# Substitutions in a minibinder against a MazG-like protein

The target is NTP pyrophosphohydrolase MazG-like domain-containing protein.

Target sequence: MDIQEYQEWISAFYKDRGWYSLSPFIRVNFLSEETGEVARAIRSIEIGRDRPDEEKQNSKEQLQNLTEELGDVLDNIFILADKYNIHLEDILTANKKKLLDRFHP

Starting binder sequence: GLSFRERLAAMLTEEDNKQVYEYMLKPLDMFKADVEKAAKEKGGEEKANKIFKEIKELKEELKAAEKAGPKNAMKYFRGFKAIKRARRRFAR

Computed backbone of the complex, before any changes:
Amino acid sequence: MDIQEYQEWISAFYKDRGWYSLSPFIRVNFLSEETGEVARAIRSIEIGRDRPDEEKQNSKEQLQNLTEELGDVLDNIFILADKYNIHLEDILTANKKKLLDRFHP
Amino acid sequence: GLSFRERLAAMLTEEDNKQVYEYMLKPLDMFKADVEKAAKEKGGEEKANKIFKEIKELKEELKAAEKAGPKNAMKYFRGFKAIKRARRRFAR
């Protein structure tokens, strides 16, 4: 899947549900929450459970949860980028160039 | 002092507070409807009632947060996490 096509698709998906119009401050708060869910998913994998009051999950469920939370993080990033007219492909291209320039003799 | 998450939530305006409250109600109502349909079709009324109680308690928390204003906006983001976890349990 083309990353630019996905950004367009997820933006349309959010618009159809009235989620796109949420202010950037709300969106960044959701991004922060989803990052916390990634941390929780990783803790569950590495320690066996995240909290004493939660049921244990098997390895397959743990990986599915982490995958879902990573996707949620990406979607929030995609929407924020789109709201500021930033293309994801341009983000990736610029970041790759930055790293190659800084860490090549 | 305020935590990073509390400072981030404090950036919300009064209009943001109203918007996020309404945003959170829709997923809750949809989740309740999904659980009602599954209970009528497949049974599991005891599990469904537990979920209904969780949804009711969360809606009460969100309504209280809406009345209190943006300073209590953290409850929306905690509620969103709770809905996601409950839906995940329900889908399994």
């Amino acid at each position: 899947m083309d990353i630019q096509e996905y950004q367009e698709w997820i933006s349309a998906f959010y618009k159809d549900r009235g989620w796109y119009s949420l202010s950037p401050f709300i969106r960044v708060n959701f991004l922060s929450e989803e990052t916390g869910e990634v941390a929780r998913a990783i803790r569950s994998i590495e320690i066996g459970r995240d909290r004493p009051d939660e049921e244990k999950q098997n390895s397959k469920e743990q990986l599915q949860n982490l995958t879902e939370e990573l996707g949620d993080v990406l979607d929030n990033i995609f929407i924020l980028a789109d709201k500021y007219n930033i293309h994801l492909e341009d983000i990736l291209t610029a970041n790759k160039k930055k790293l190659l320039d800084r860490f090549h003799p | 002092g305020l935590s990073f998450r509390e400072r981030l939530a404090a950036m919300l305006t009064e209009e943001d507070n109203k918007q996020v409250y309404e945003y959170m109600l829709k997923p809750l109502d949809m989740f309740k409807a999904d659980v009602e349909k599954a209970a009528k079709e497949k049974g599991g009324e005891e599990k469904a009632n537990k979920i209904f109680k969780e949804i009711k308690e969360l809606k009460e928390e969100l309504k209280a947060a809406e009345k209190a204003g943006p300073k209590n906006a953290m409850k929306y983001f905690r509620g969103f996490k709770a809905i996601k976890r409950a839906r995940r349990r329900f889908a399994r």

All structures and binding outcomes here are computational predictions, not measurements.

## Round 1: L8I/R88E

Would L8I/R88E loosen the binder's grip? Yes, predicted binding weakens, so the starting design remains the running best.

Binder L8 lies against target V28 and N29, while binder R88 hydrogen-bonds to target N65 and forms salt bridges with E68 and E69. The variant cannot be placed reliably. A glutamate facing those acids would plausibly be repelled, but either substitution could be responsible.

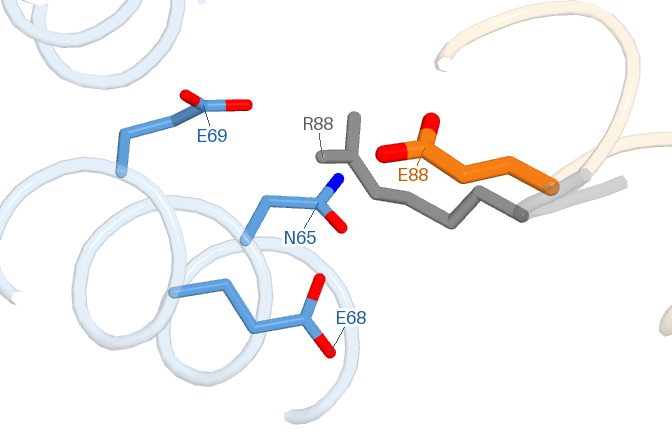
R88E overlaid on the earlier design's pose, with the old side chain gray, the new one orange, and target N65, E68 and E69 blue. The close-ups each come from a single predicted structure, whose polar contacts are dashed; only those that persist from model to model count as bonds in the text.

## Round 2: E36K/K81L

Would E36K/K81L be a step backward? No, it is a large predicted step forward, and both substitutions are kept.

Binder K81, on helix 4, pairs with target E33 and E37 but sits near the positive R40. Leucine gives up those salt bridges, escapes the repulsion and rests against target F30, E33, E34 and E37. Glutamates have nonpolar stems, which may explain how leucine fits among acids. Binder position 36 makes no lasting contact either way, though its share is not isolated.

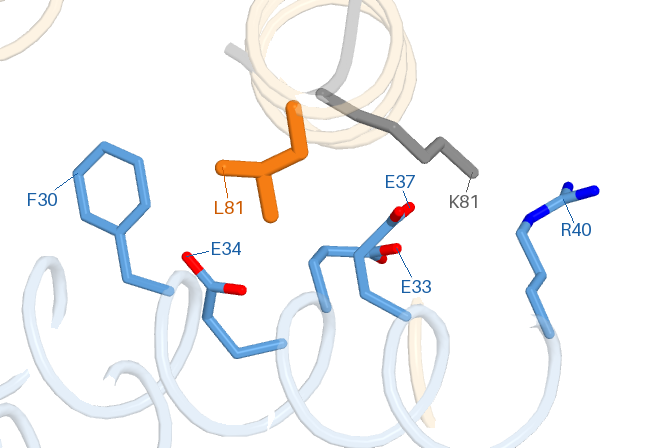
K81L with target F30, E33, E34, E37 and R40.

## Round 3: K47S

Can we order K47S without worrying about binding? No, binding is expected to drop, so the lysine stays.

Binder K47 only grazes target E55, and serine holds no stable contact. Losing a positive charge near an acidic surface may matter, but the contacts explain little.

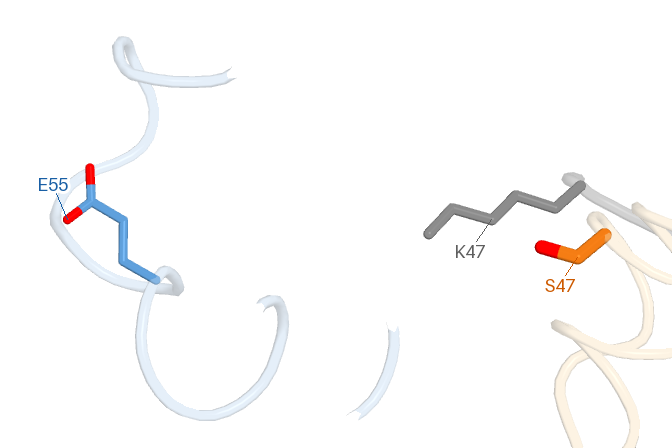
K47S with target E55.

## Round 4: K84R/R85K

If K84R/R85K were made, would it lose grip? No, its modelled grip tightens greatly, and it becomes the running best.

At binder position 84, arginine retains the salt bridges to target E34 and D72 and adds E69, as suits its broad charged tip. At binder position 85, lysine leaves target E37 and the repelling R40 to pair with E54. Binder M74 also settles against target N29 and F30, although some packing elsewhere is lost. The gain belongs to the pair.

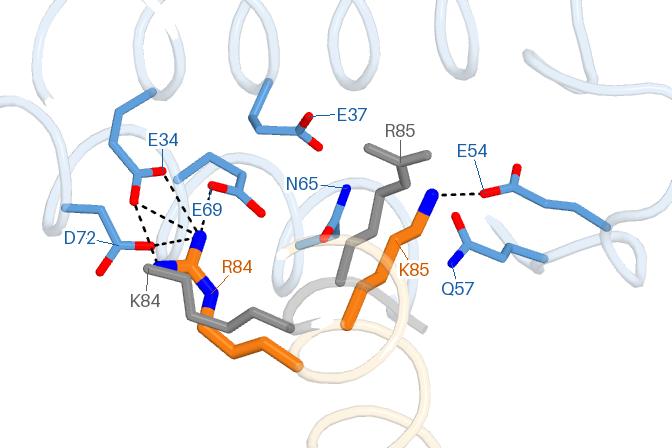
K84R/R85K with target residues including E34, E37, E54, E69 and D72.

## Round 5: D16E/K85R

Would D16E/K85R set this binder back? Yes, predicted binding worsens sharply, and neither substitution is kept.

Binder E16 preserves the aspartate's hydrogen bond to target S23 and its contact with I26. Binder R85 abandons target E54 for E37, beside R40, and binder V20 loses target F30. These shifts may contribute, but we cannot blame either substitution alone.

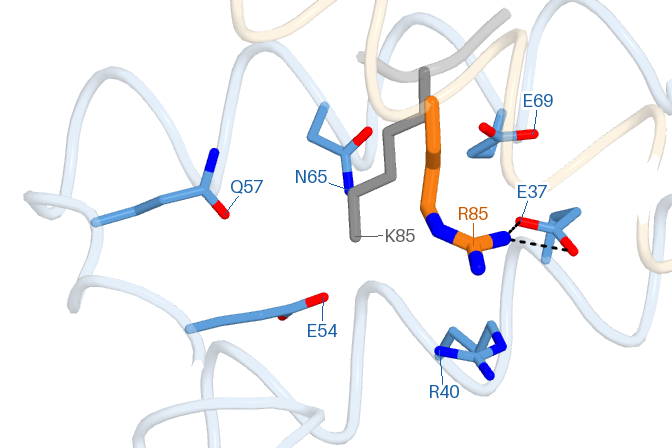
K85R with target residues including E37, R40 and E54.

## Round 6: D16E/R84K

Is D16E/R84K safe to order? Yes, binding is predicted to hold steady, though the running best is not replaced.

Binder E16 again holds target S23 and I26. Binder K84 lets go of the acidic cluster, but its neighbor K85 picks up target E34 and E69. One positive side chain appears to cover for another.

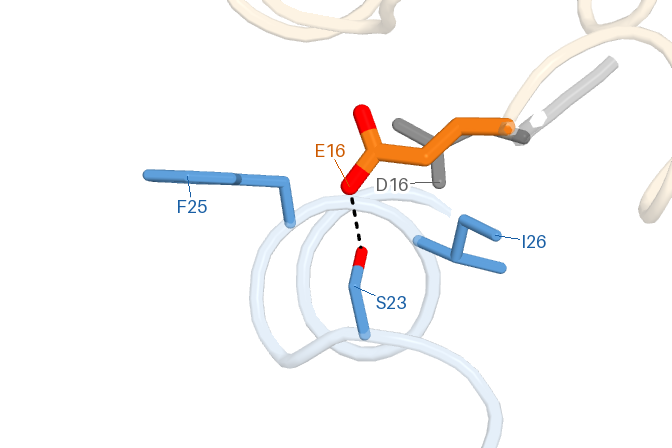
D16E with target S23, F25 and I26.

## Round 7: L8V/R78W

Would L8V/R78W weaken the hold on the target? Yes, the computed hold is far weaker, and the variant is dropped.

In the running best, binder L8 makes a backbone hydrogen bond to target N29, and binder R78 pairs with target E33 near R40. The variant has no dependable pose. Valine is less comfortable in a helix than leucine, and tryptophan replaces charge with bulk, so either could hurt.

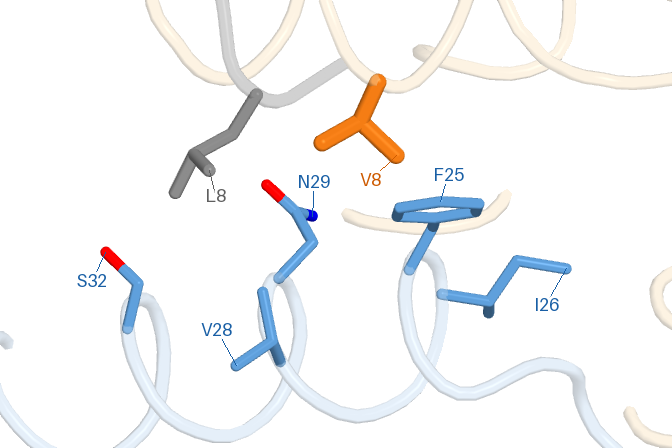
L8V with target F25, I26, V28, N29 and S32.

## Round 8: A82K

Is A82K a step backward? No, the prediction is more like standing still, and A82 remains.

Neither side chain at binder position 82 steadily engages the target. Extra positive charge apparently offers little here without a partner.

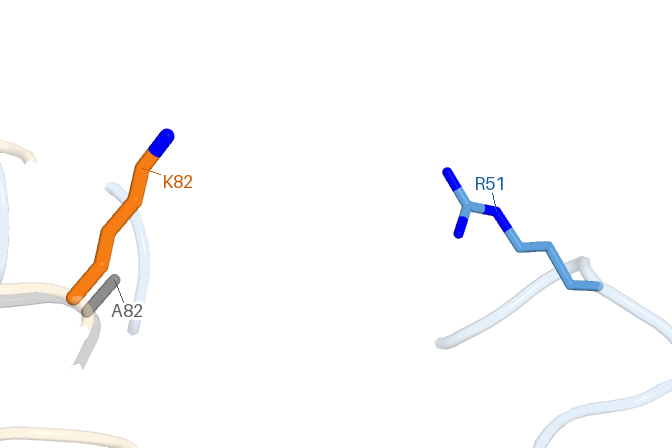
A82K with target R51.

## Round 9: Y23M/R84N

Can we make Y23M/R84N and count on keeping binding? No, expected binding falls steeply, so the running best stands.

Binder M23 keeps the tyrosine's contacts with target W19 and F30 and adds L22. Short, neutral N84 on the binder loses target E34, E69 and D72, and this time binder K85 does not step in. Leaving those acids unpaired is a plausible cause, although Y23M may contribute.

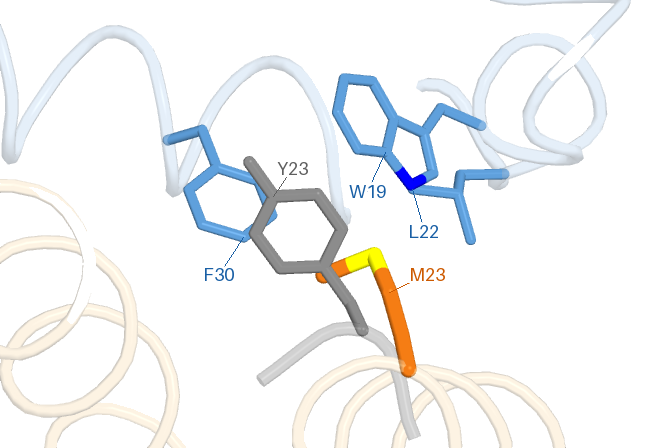
Y23M with target W19, L22 and F30.

## Round 10: P27N

Would P27N cost the binder some grip? No, its predicted grip tightens, and N27 is carried forward.

Binder P27 has no regular target partner, and asparagine only brushes target W19. Proline lacks the backbone NH that helices use for hydrogen bonding, so the benefit may come from a better-formed helix 2.

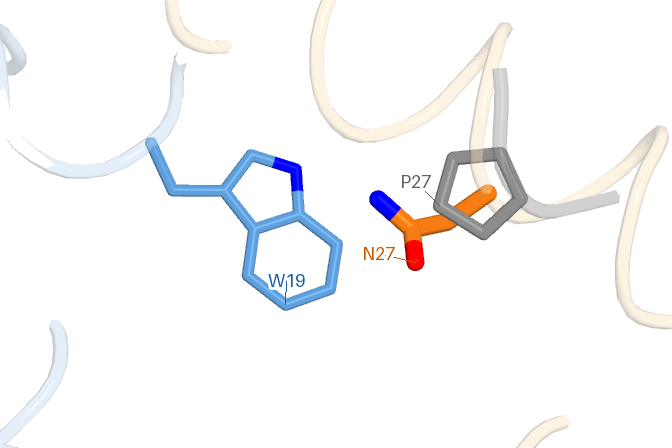
P27N with target W19.

## Round 11: F52L

Does F52L move the design backward? No, computed binding is about level, and F52 stays.

Binder position 52, on helix 3, makes no sustained target contact with either side chain, which probably explains the indifference.

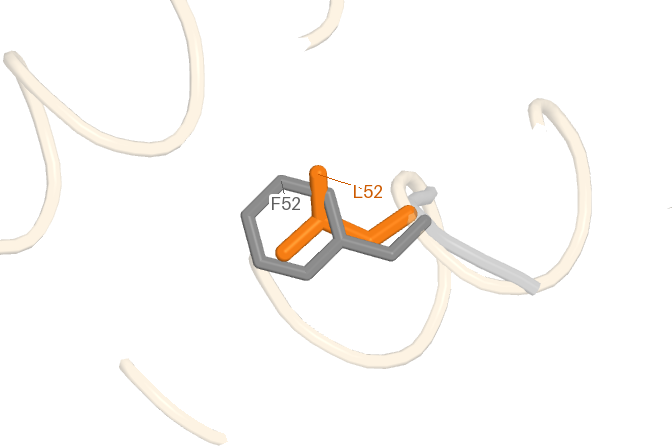
F52L, with no target residue near enough to draw.

## Round 12: M11I

Could we order M11I without losing binding? Yes, binding is expected to hold, but the running best keeps M11.

Both side chains lean on target F25, suggesting that either hydrophobic shape can cover this ring.

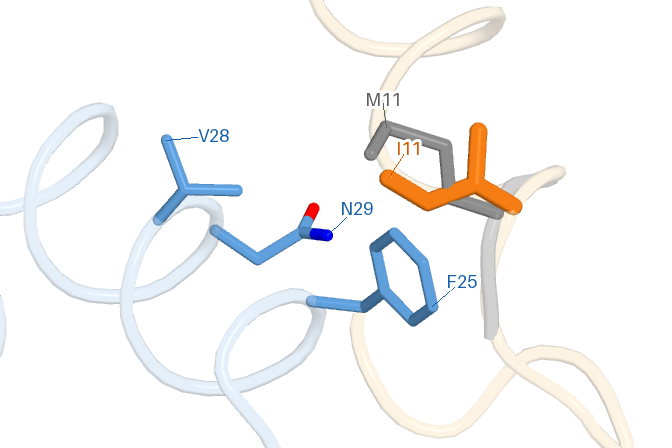
M11I with target F25, V28 and N29.

## Round 13: K85R

Would K85R alone loosen the grip? No, the modelled grip is much the same, and K85 is retained.

Binder R85 again trades target E54 for E37 and lies against R40 despite their like charges. The exchange seems roughly even. The loss in round 5 may therefore reflect the pairing with D16E, or the earlier binder that still has P27.

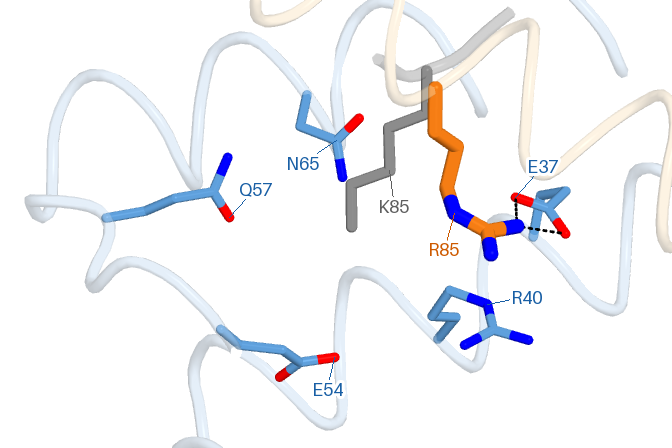
K85R with target E37, R40, E54, Q57 and N65.

## Round 14: M74N

Would M74N be a setback? Yes, a large one in the prediction, so methionine stays.

Binder M74 lies across target N29 and F30, whereas the shorter, polar asparagine scarcely reaches N29. Binder V20 also loses target F30, and binder A9 its backbone hydrogen bond to target N29. A long nonpolar side chain here seems to help seat the surrounding interface.

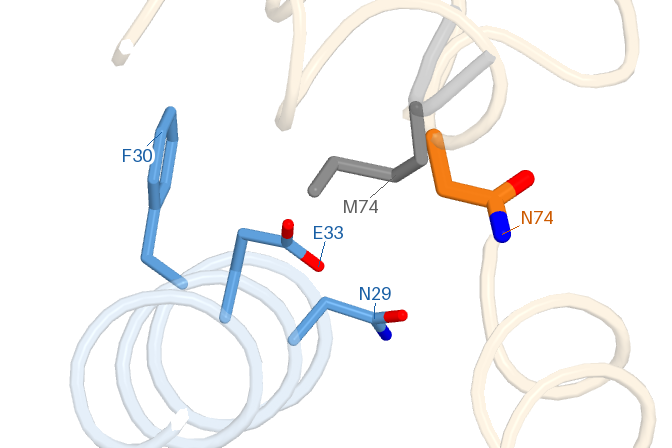
M74N with target N29, F30 and E33.

## Round 15: N27P/R89S

Can we order N27P/R89S with an easy mind? No, predicted binding drops heavily, and both are discarded.

Binder R89 reaches a target loop, pairing with E54, hydrogen-bonding to the E55 backbone and resting on Q57. Serine keeps none of this. Restoring binder P27 also undoes an earlier gain, so the cost of losing the loop contacts is uncertain.

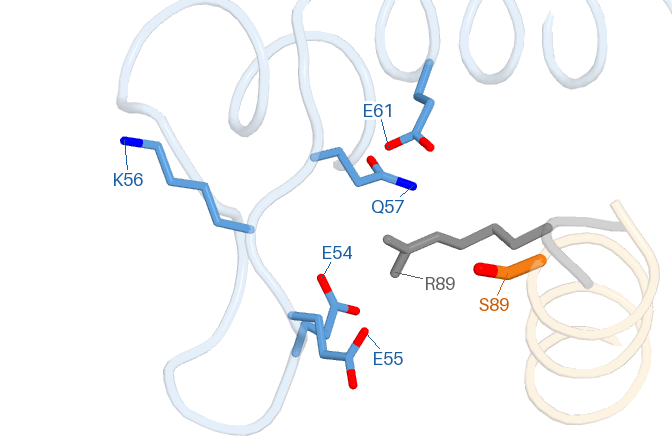
R89S with target E54, E55, K56, Q57 and E61.

## Round 16: R5S/F77Y

If R5S/F77Y were made, would its hold slip? No, its computed hold is about equal, and the running best is unchanged.

Binder S5 gives up the arginine's salt bridge to target E33, while binder Y77 covers target F30 and E33 as phenylalanine does. The bridge looks dispensable and the added hydroxyl tolerated, unless their effects cancel.

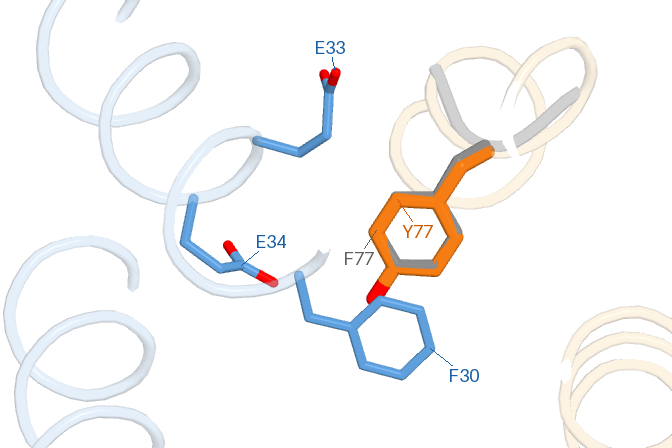
F77Y with target F30, E33 and E34.

## Round 17: Q19W/V20W

Is Q19W/V20W a step backward? Yes, predicted binding is far worse, and the pair is set aside.

The binder's new tryptophans meet the same target residues as before: L22 from position 19, and I26 and F30 from position 20. Yet hydrogen bonds vanish from binder L8 and A9 to target N29, and from binder D16 to target S23. The combined bulk may shift the helices out of alignment.

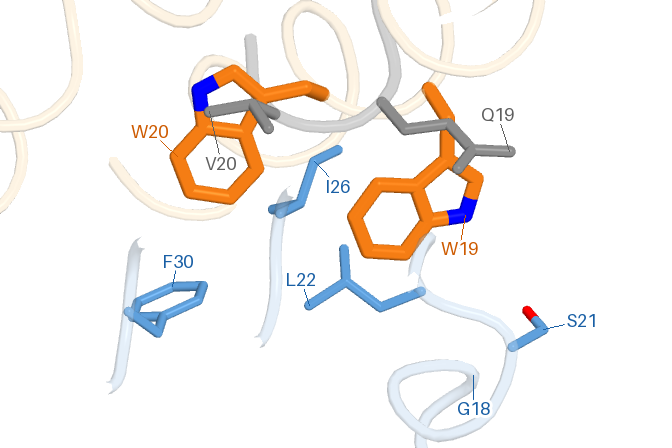
Q19W/V20W with target G18, S21, L22, I26 and F30.

## Round 18: R5V

Can we order R5V without sacrificing binding? Yes, binding is predicted to stay level, and R5 remains in place.

Binder V5 only skims target N29, S32 and E33. The lost salt bridge to E33 seems to matter little, perhaps because the running best also reaches that acid through binder R78.

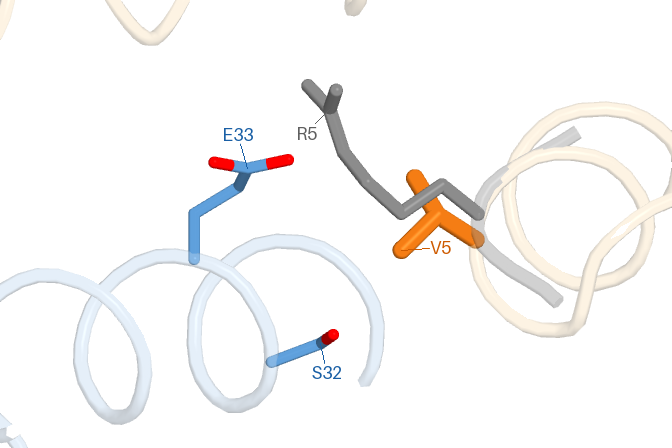
R5V with target S32 and E33.

## The final design and what the target favors

The best design carries P27N/E36K/K81L/K84R/R85K. It is predicted to bind far better than the start, with a confidently modelled interface.

Final sequence: GLSFRERLAAMLTEEDNKQVYEYMLKNLDMFKADVKKAAKEKGGEEKANKIFKEIKELKEELKAAEKAGPKNAMKYFRGFLAIRKARRRFAR

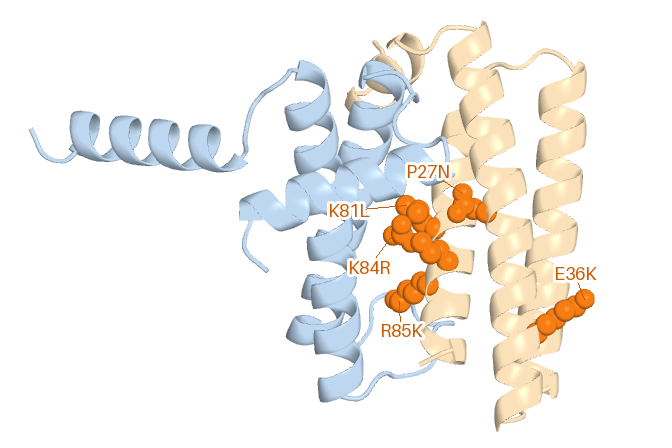
The final complex, with the target pale blue, the binder pale orange and the side chains that differ from the start as orange spheres.

The predictions favor nonpolar cover over the target surface around F25, I26 and F30, supplied by binder M11, L12, V20, Y23, M74 and F77. The clearest case is position 74, where methionine does far better than asparagine. Nearby, leucine at binder position 81 lies against target E33 and E37 and belongs to a strongly favored pair of substitutions.

They also favor positive side chains along helix 4 where target acids await them: binder R84 and R88 at the cluster of target E34, E69 and D72, binder K85 and R89 at target E54, and binder R92 at target E68. At the binder's margins, asparagine is preferred to proline at 27, and lysine to serine at 47. Positions 5, 11, 52 and 82 tolerate the substitutions tried.

On the less certain evidence of paired substitutions, the predictions argue against an acid at binder position 88, short neutral residues at 84 or 89, isoleucine or valine at 8, and tryptophan at 78 or at 19 and 20 together.